# Mutating a minibinder against FliT

The target was the flagellar protein FliT from Paenibacillus.

Target sequence: MDNYIEQLEKLTNLFMDSIEICSYEEVEEFITKRQSIVDFINMELQNKDVSTEDQKDRIKRVLGLDPVILKKMESLRLEAQEWLYNRRQAATQRSAYESNLSPGSILMDRRK

Starting minibinder: MSLFEAAAASGDGGGEESYPIVLIIAFLQAILSLLRMFPDDPEAREEARRLRRLAERYRRELRQ

Here is the predicted structure of the unmutated complex.
Amino acid sequence: MDNYIEQLEKLTNLFMDSIEICSYEEVEEFITKRQSIVDFINMELQNKDVSTEDQKDRIKRVLGLDPVILKKMESLRLEAQEWLYNRRQAATQRSAYESNLSPGSILMDRRK
Amino acid sequence: MSLFEAAAASGDGGGEESYPIVLIIAFLQAILSLLRMFPDDPEAREEARRLRRLAERYRRELRQ
């Protein structure tokens, strides 16, 4: 039990140290490693390992960081959506330009 | 910028926006499993309820 809690703490604290500049791939790696550690913790709890108050306090402290981590994941999701939207807009504008061959008929001048 | 291009290339054709949502749901489920260690803590129970509702919202978004 203590070994997995230590791994969870070290993984999470290292991620927090670089969270401001972390990439989407680094978040994916963090989540994958964390799920594995959490699965091992749950397996030990099912095998009648009794958690101590120290173990519970350490896990609760790690859980206290999760709102910041969630906020970062949501920020990266929004960035990915904006990137995809802009790429689709560029492709749509190119297709309409190439197929129409009538630039003057574009509805862009409705701003009068 | 280039990292979002790599993420888009690694996703399924119709699920490019959904892969970040899948990661968020997985993260929330891991938190929920750890919160089970605190069955007698009212704050942990309230947080678990909040996170379950949030995960359900993300699952509905994933299906759209």
């Amino acid at each position: 039990m203590d070994n997995y809690i230590e791994q969870l703490e070290k993984l999470t604290n290292l991620f927090m140290d670089s969270i401001e500049i972390c990439s989407y791939e680094e978040v994916e790696e963090f989540i994958t490693k964390r799920q594995s550690i959490v699965d091992f913790i749950n397996m030990e709890l099912q095998n009648k390992d009794v958690s101590t108050e120290d173990q519970k306090d350490r896990i609760k402290r790690v859980l206290g960081l999760d709102p910041v981590i969630l906020k970062k994941m949501e920020s990266l999701r929004l960035e990915a959506q904006e990137w995809l939207y802009n790429r689709r807009q560029a492709a749509t504008q190119r297709s309409a330009y190439e197929s129409n061959l009538s630039p003057g008929s574009i509805l862009m001048d409705r701003r009068k | 910028m280039s990292l979002f291009e790599a993420a888009a290339a690694s996703g399924d054709g119709g699920g490019e926006e959904s892969y970040p949502i899948v990661l968020i749901i997985a993260f929330l489920q891991a938190i929920l499993s750890l919160l089970r260690m605190f069955p007698d803590d009212p704050e942990a129970r309230e947080e678990a309820r909040r996170l379950r509702r949030l995960a359900e919202r993300y699952r509905r978004e994933l299906r759209q």

All structures and outcomes described here were predicted by computer, and none was measured.

## The central helix and its flanks

The first candidate carried F27Y/F38L. Binder Phe27, in the central helix, lay against target residues including Ile31, Leu70 and Met73, while loop residue Phe38 covered target Lys56, Ile59 and Lys60. Predicted affinity was lower. Tyr27 added hydrogen bonds to target Arg34 and Asp66, but Leu38 lost Ile59, and that lost packing may have outweighed the polar gains.

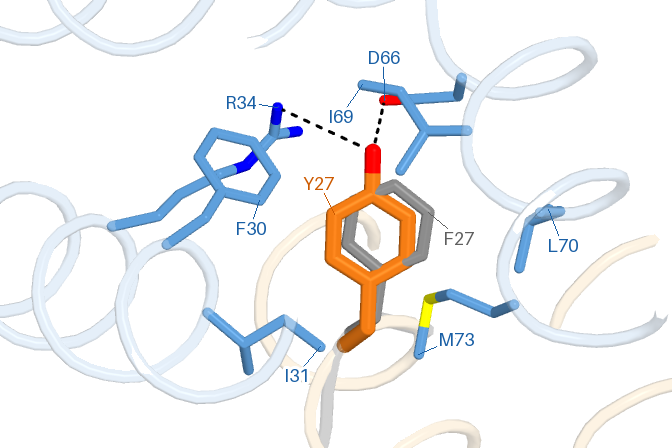
F27Y near target Ile31, Arg34, Asp66 and Leu70, with the old side chain gray, the new one orange and target residues blue. In every panel, a dashed line is a polar contact in that particular model; some don't hold up in repeat predictions, and the text doesn't count them.

In E5L/I31M, binder Glu5 had rested on target Trp83, and binder Ile31 on target Asp66. The pair was predicted to be neutral. Met31 also reached target Leu70 while Leu5 made no lasting contact, possibly an even trade.

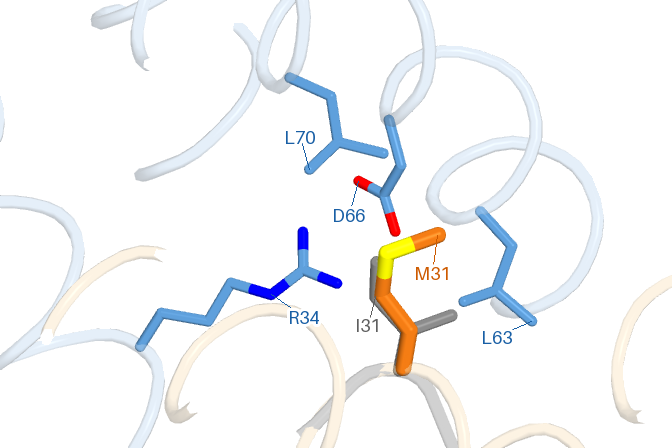
I31M beside target Leu63, Asp66 and Leu70.

L3A/E5N/L34I/M37A changed the binder's lightly engaged Leu3, its Glu5, and Leu34 and Met37, which shared target Ile59. This candidate scored below the parent sequence. The binder shifted and neither Ile34 nor Ala37 reached Ile59, suggesting that this greasy patch needed longer side chains.

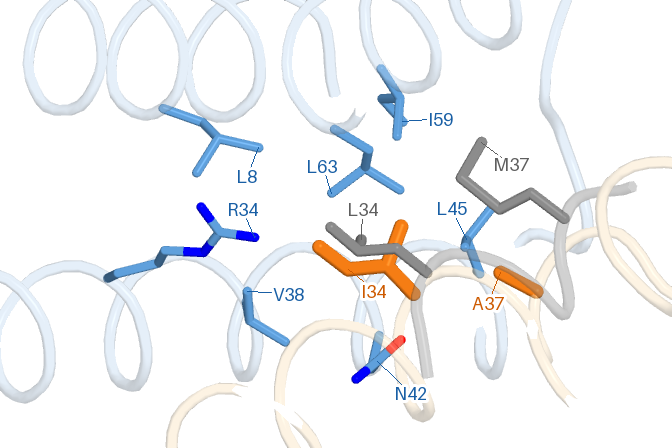
L34I/M37A near target Val38, Leu45, Ile59 and Leu63.

A6Q/E16N replaced binder Ala6, which grazed target Glu25, and Glu16, which touched target Leu84 and formed a salt bridge with Arg88. Predicted affinity hardly moved. Neither new residue held a contact, so that salt bridge probably contributed little.

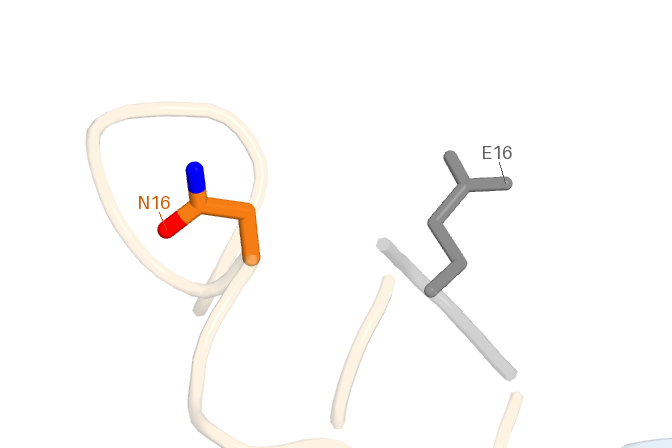
E16N, with the old binder laid onto the new pose and no target residue close enough to draw.

Y19V/P20M/F27L/M37F came next. Binder Tyr19 had hydrogen-bonded to target Glu28, Pro20 had touched target Tyr24 and Arg77, Phe27 had lain between target Ile31 and Leu70, and Met37 had met target Leu45 and Ile59. Predicted affinity was far higher, and this became the parent sequence.

In a shifted pose, Met20 added target Val27, Met73 and Leu76, Phe37 added Ile41, and the binder's first helix engaged Glu28. Val19 lost its contacts, and the smaller Leu27 retained Ile31 and Leu70. Better hydrophobic fit was a plausible cause, though no single mutation could be credited.

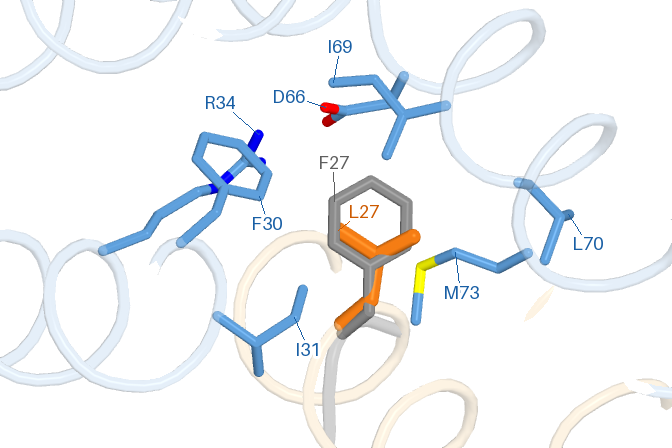
F27L among target Ile31, Arg34, Ile69, Leu70 and Met73.

L3M/L23I/S33Y/F37R altered binder Leu3 and Leu23, both against target Glu28, Ser33, hydrogen-bonded to target Asn42, and Phe37, on target Ile41, Leu45 and Ile59. The predicted effect was strongly negative. No reliable complex emerged, perhaps because arginine brought a charge onto that hydrophobic patch.

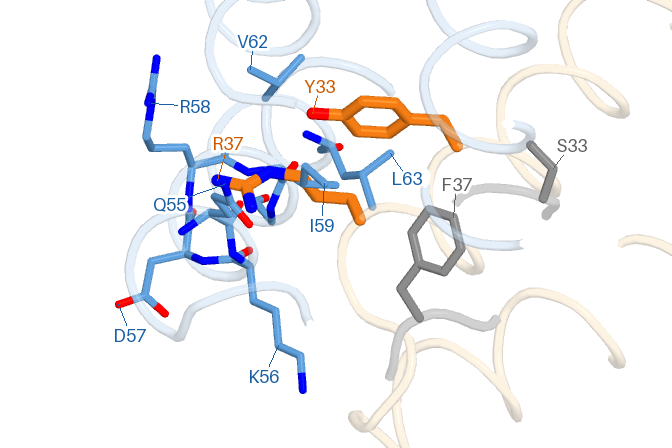
F37R/S33Y laid onto the parent sequence's pose, near target Lys56, Ile59, Lys60 and Leu63.

With E16M/L23R/L28K/A30L, the binder gave up Leu23 against target Glu28 and Ile31, Ala30 against target Val38, and the marginal contacts of Glu16 and Leu28. The combination was expected to hurt badly. Its placement was too uncertain to interpret, although two charges replacing leucines could have disrupted packing.

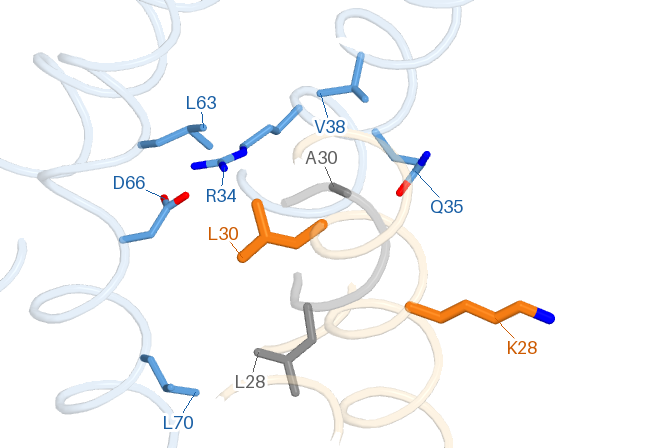
A30L/L28K laid onto the parent sequence's pose, near target Val38, Leu63 and Leu70.

## The first helix and the edges of the interface

S2N/A30K changed binder Ser2, which brushed target Glu25 and Glu28, and Ala30, next to target Val38. It was predicted to be deleterious. Lys30 gained a salt bridge to target Asp39, but binder Leu3 left Glu28 and Leu34 left Ile59. These indirect losses may have cost more than the bridge supplied.

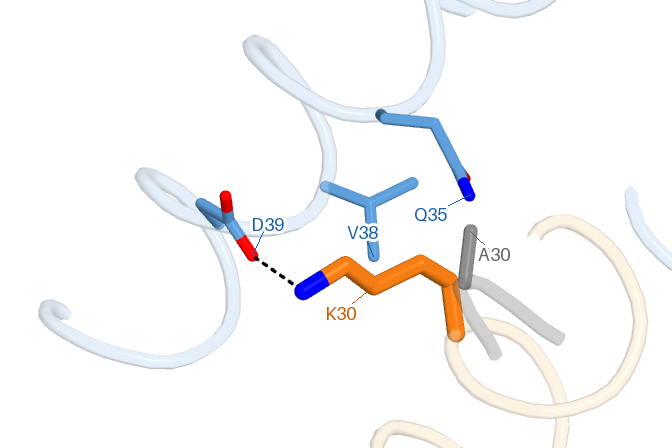
A30K beside target Gln35, Val38 and Asp39.

Before F4L/E17D, binder Phe4 lay on target Tyr24, Glu25 and Glu28, and Glu17 bonded to target Arg77 and Gln81. The candidate scored far below the parent sequence. Asp17 preserved both polar bonds, whereas Leu4 moved to target Ala80 and binder Leu3 lost its backbone hydrogen bond to Glu28. Displacement of the first helix seemed the likelier problem.

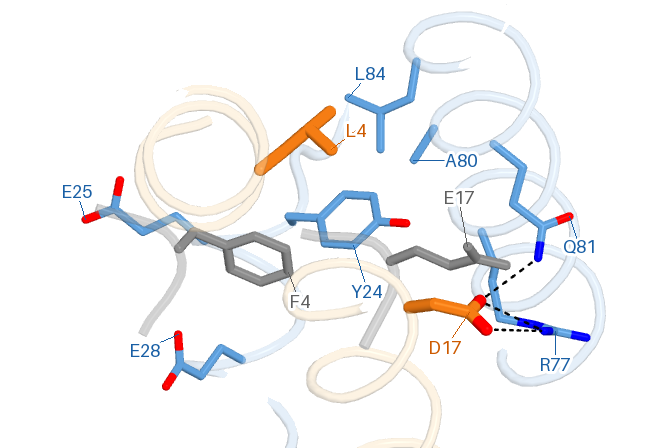
E17D/F4L with target Tyr24, Glu28, Arg77, Ala80 and Gln81.

E16Y/S33Q replaced binder Glu16, now only skimming target Ala80, and Ser33, the partner of target Asn42. Predicted affinity was higher, and both mutations entered the parent sequence. Tyr16 settled against target Tyr24, Gln33 against Val38, and binder Ser2 gained a hydrogen bond to Glu28. The added packing may have outweighed the loss of Ser33's hydrogen bond and of a salt bridge between binder Asp41 and target Lys60.

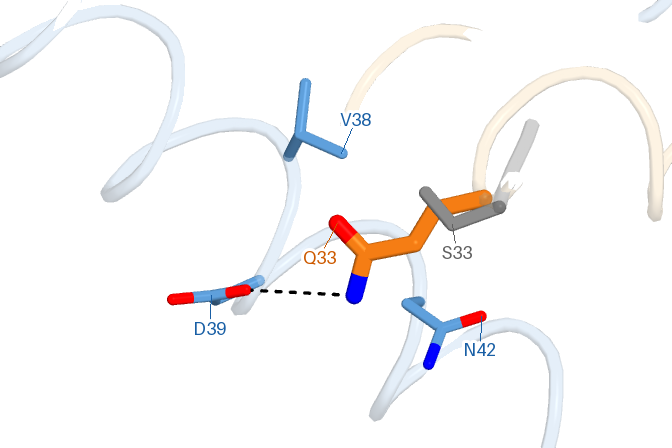
S33Q near target Val38, Asp39 and Asn42.

## The middle of the binding face

E17I/A26E/L27K/I31V removed binder Glu17's polar bonds and changed Ala26, barely in contact, Ile31, on target Leu63 and Asp66, and Leu27, among target Ile31, Ile69, Leu70 and Met73. Predicted affinity fell steeply. No dependable pose was found, and burying lysine in Leu27's nonpolar surroundings was a likely liability.

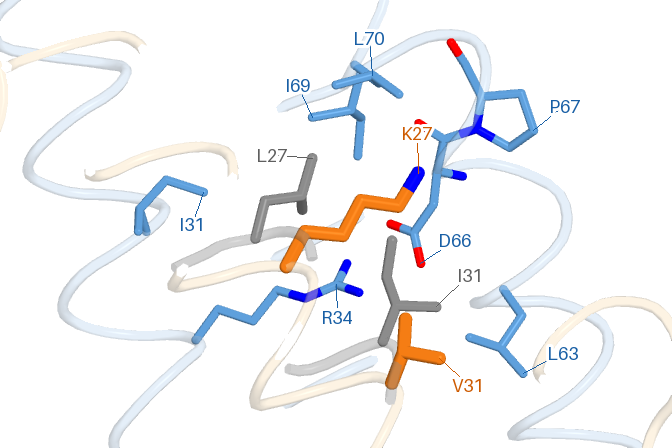
L27K/I31V laid onto the parent sequence's pose, near target Ile31, Leu63, Asp66 and Leu70.

G14R/L23F/I24L/I31L involved binder Gly14, at the fringe near target Leu84, Leu23 on target Glu28 and Ile31, Ile24 on target Met73 and Arg77, and Ile31 on target Leu63 and Asp66. The predicted effect was negative. Phe23 and Leu24 kept the same partners, while Leu31 lost Leu63 and binder Leu3 packed less against Glu28. These small differences did not clearly explain the result.

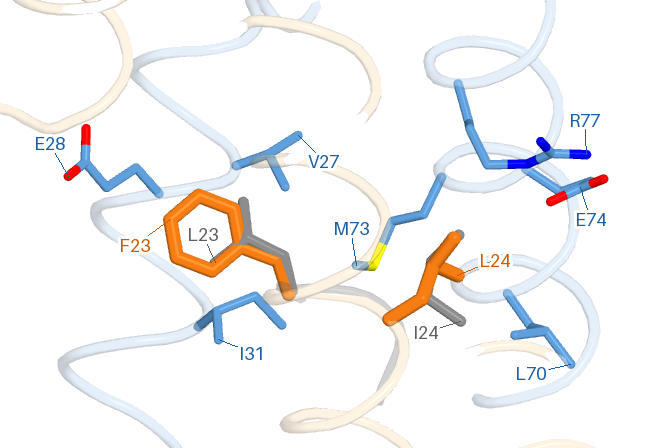
I24L/L23F beside target Glu28, Ile31, Met73 and Arg77.

In I21N/L23V/I24R/F38Y, binder Ile21 and Ile24 had both touched target Arg77, Leu23 had met target Ile31, and Phe38 had covered target Lys56, Ile59 and Lys60. These mutations were predicted to be highly deleterious. The binder could not be placed with confidence, possibly because Arg24 put a positive charge beside Arg77.

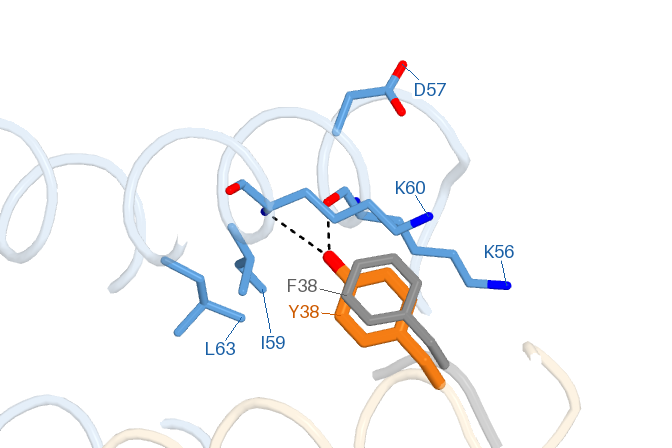
F38Y near target Lys56, Ile59 and Lys60.

## The two ends of the central helix and the third helix

F4M/Q33I/F37M/Y58N exchanged binder Phe4 on target Tyr24 and Glu28, Gln33 on target Val38, Phe37 in the target's Ile41 and Leu45 patch, and Tyr58, hydrogen-bonded to target Glu74. Predicted affinity was much lower. Met4 and Asn58 made no stable contact and Met37 lost Ile41, although Ile33 reached target Leu63. Losing Phe4 again may have mattered, but the changes could not be separated.

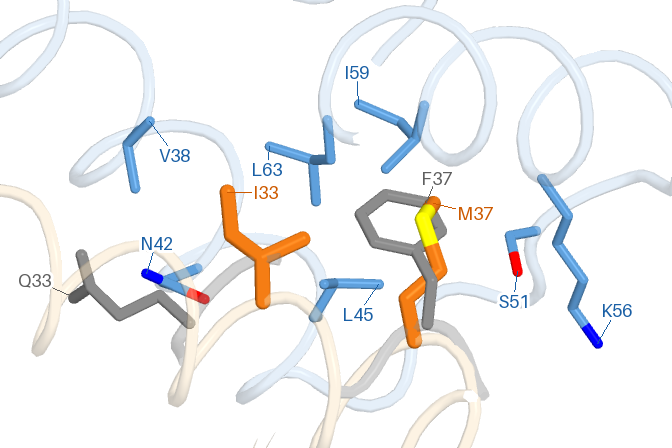
F37M/Q33I near target Val38, Leu45, Ile59 and Leu63.

E17I/R36H/Y58H/E61W changed binder Glu17, paired with target Arg77, Arg36 and Tyr58, hydrogen-bonded to target Asn42 and Glu74 respectively, and Glu61, just within reach of Arg77. It scored level with the parent sequence, which was kept. Both histidines maintained the hydrogen bonds, Ile17 lay on target Ala80, Gln81 and Leu84, and Trp61 leaned on Arg77. Packing apparently could substitute for the salt bridge.

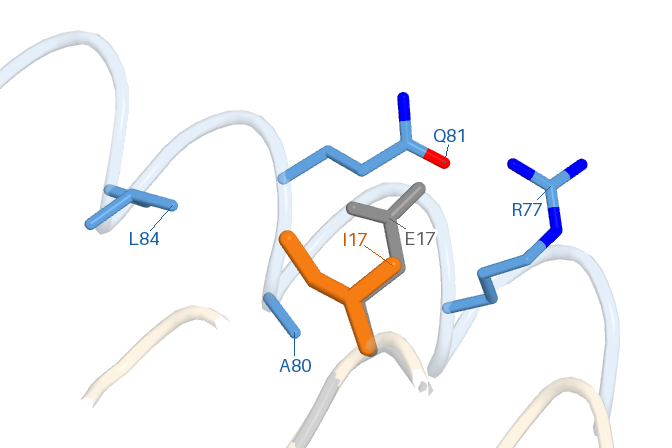
E17I with target Arg77, Ala80, Gln81 and Leu84.

Y16W/A30K/I31R/F37L altered binder Tyr16 on target Tyr24, Ala30 on target Val38, Ile31 on target Leu63 and Asp66, and the extensively packed Phe37. The predicted effect was negligible, and the mutations were not retained. Trp16 stayed on Tyr24, and Leu37 kept only target Leu45 and Ile59. Salt bridges from Lys30 to target Asp39 and from Arg31 to Asp66 perhaps compensated.

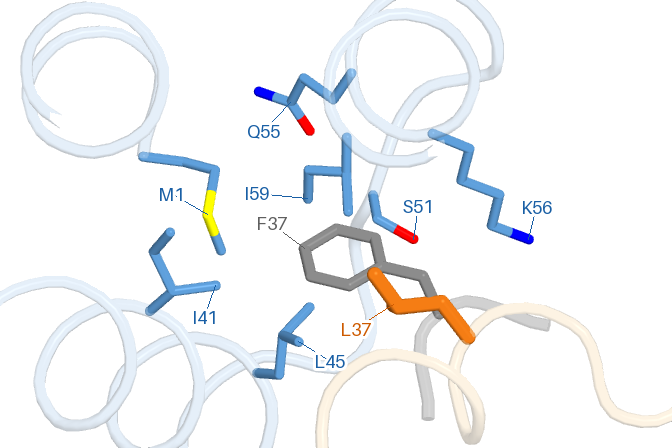
F37L near target Ile41, Leu45 and Ile59.

Q33L/F38V replaced binder Gln33, on target Val38, and Phe38, across target Lys56, Ile59 and Lys60. The pair was expected to hurt considerably. Leu33 added target Ile41 and Leu63, but the binder's Val38 reached only Lys60, and the pose shifted, pulling Tyr16 off target Tyr24. As with F38L, a smaller side chain seemed unable to cover Ile59.

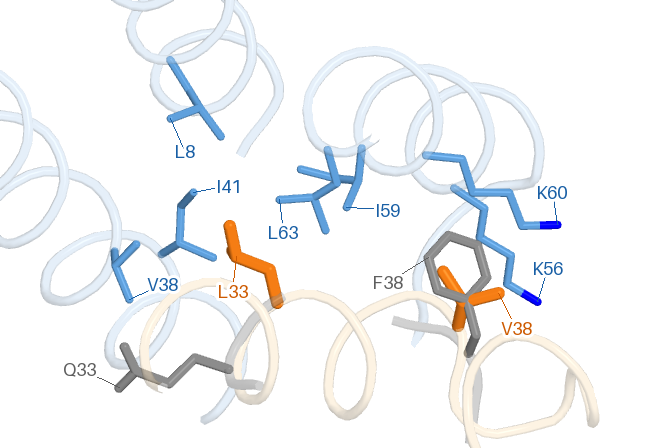
Q33L/F38V near target Val38, Ile41, Ile59, Lys60 and Leu63.

E17K/M20E reversed the charge of binder Glu17, beside target Arg77, and replaced Met20, which lay among target Tyr24, Met73, Leu76 and Arg77. Predicted affinity dropped sharply. Lys17 made no lasting contact, Glu20 lost Met73 and Leu76, and binder Ser2 and Leu3 released target Glu28. Repulsion from Arg77 and a carboxylate in a nonpolar site probably both contributed.

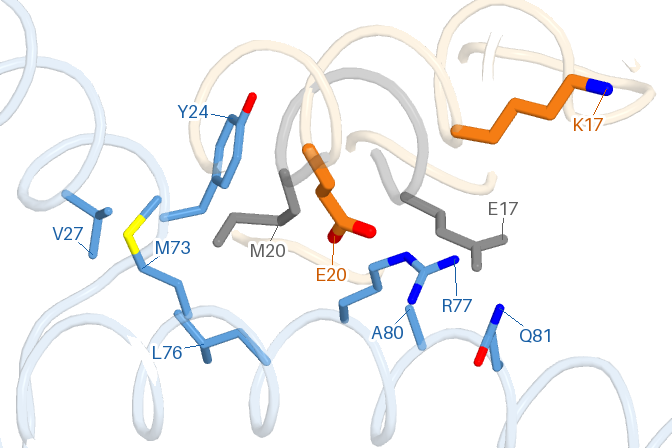
M20E/E17K with target Tyr24, Met73, Leu76 and Arg77.

## What the predictions favor against FliT

The best design combined Y19V/P20M/F27L/M37F with E16Y/S33Q. Its modelled interface was confident, and its predicted affinity was far above that of the starting design.

Final sequence: MSLFEAAAASGDGGGYESVMIVLIIALLQAILQLLRFFPDDPEAREEARRLRRLAERYRRELRQ

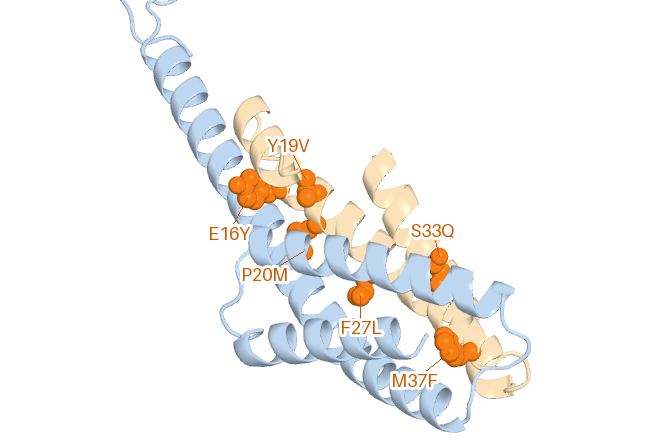
The final complex, with the target pale blue, the binder pale orange and side chains that differ from the start as orange spheres.

The predictions favored a hydrophobic stripe along the binder's central helix. Met20 reached target Met73 and Leu76, Leu23 and Leu27 met target Ile31, Ile24 lay on Met73, and Leu34 and Phe37 covered the region around Ile59. Leucine at binder position 37 was tolerated alongside other changes.

Aromatic side chains were favored at the ends, with binder Phe4 and Tyr16 on target Tyr24 and Phe38 over Ile59. Every candidate that replaced Phe4 or Phe38 had lower predicted affinity, though always with accompanying mutations. At the margins, the predictions supported glutamine at binder position 33 and hydrogen bonds to target Glu28, Asn42 and Glu74. Position 17 accepted glutamate or, in one combination, isoleucine.

The models argued against charges at binder positions 20, 23, 24, 27 and 37, lysine at 17, and large hydrophobic residues at 33, although none was tested alone. New salt bridges to target Asp39 or Asp66 brought no net predicted gain, so preserving the packing appeared to matter more than adding charge pairs.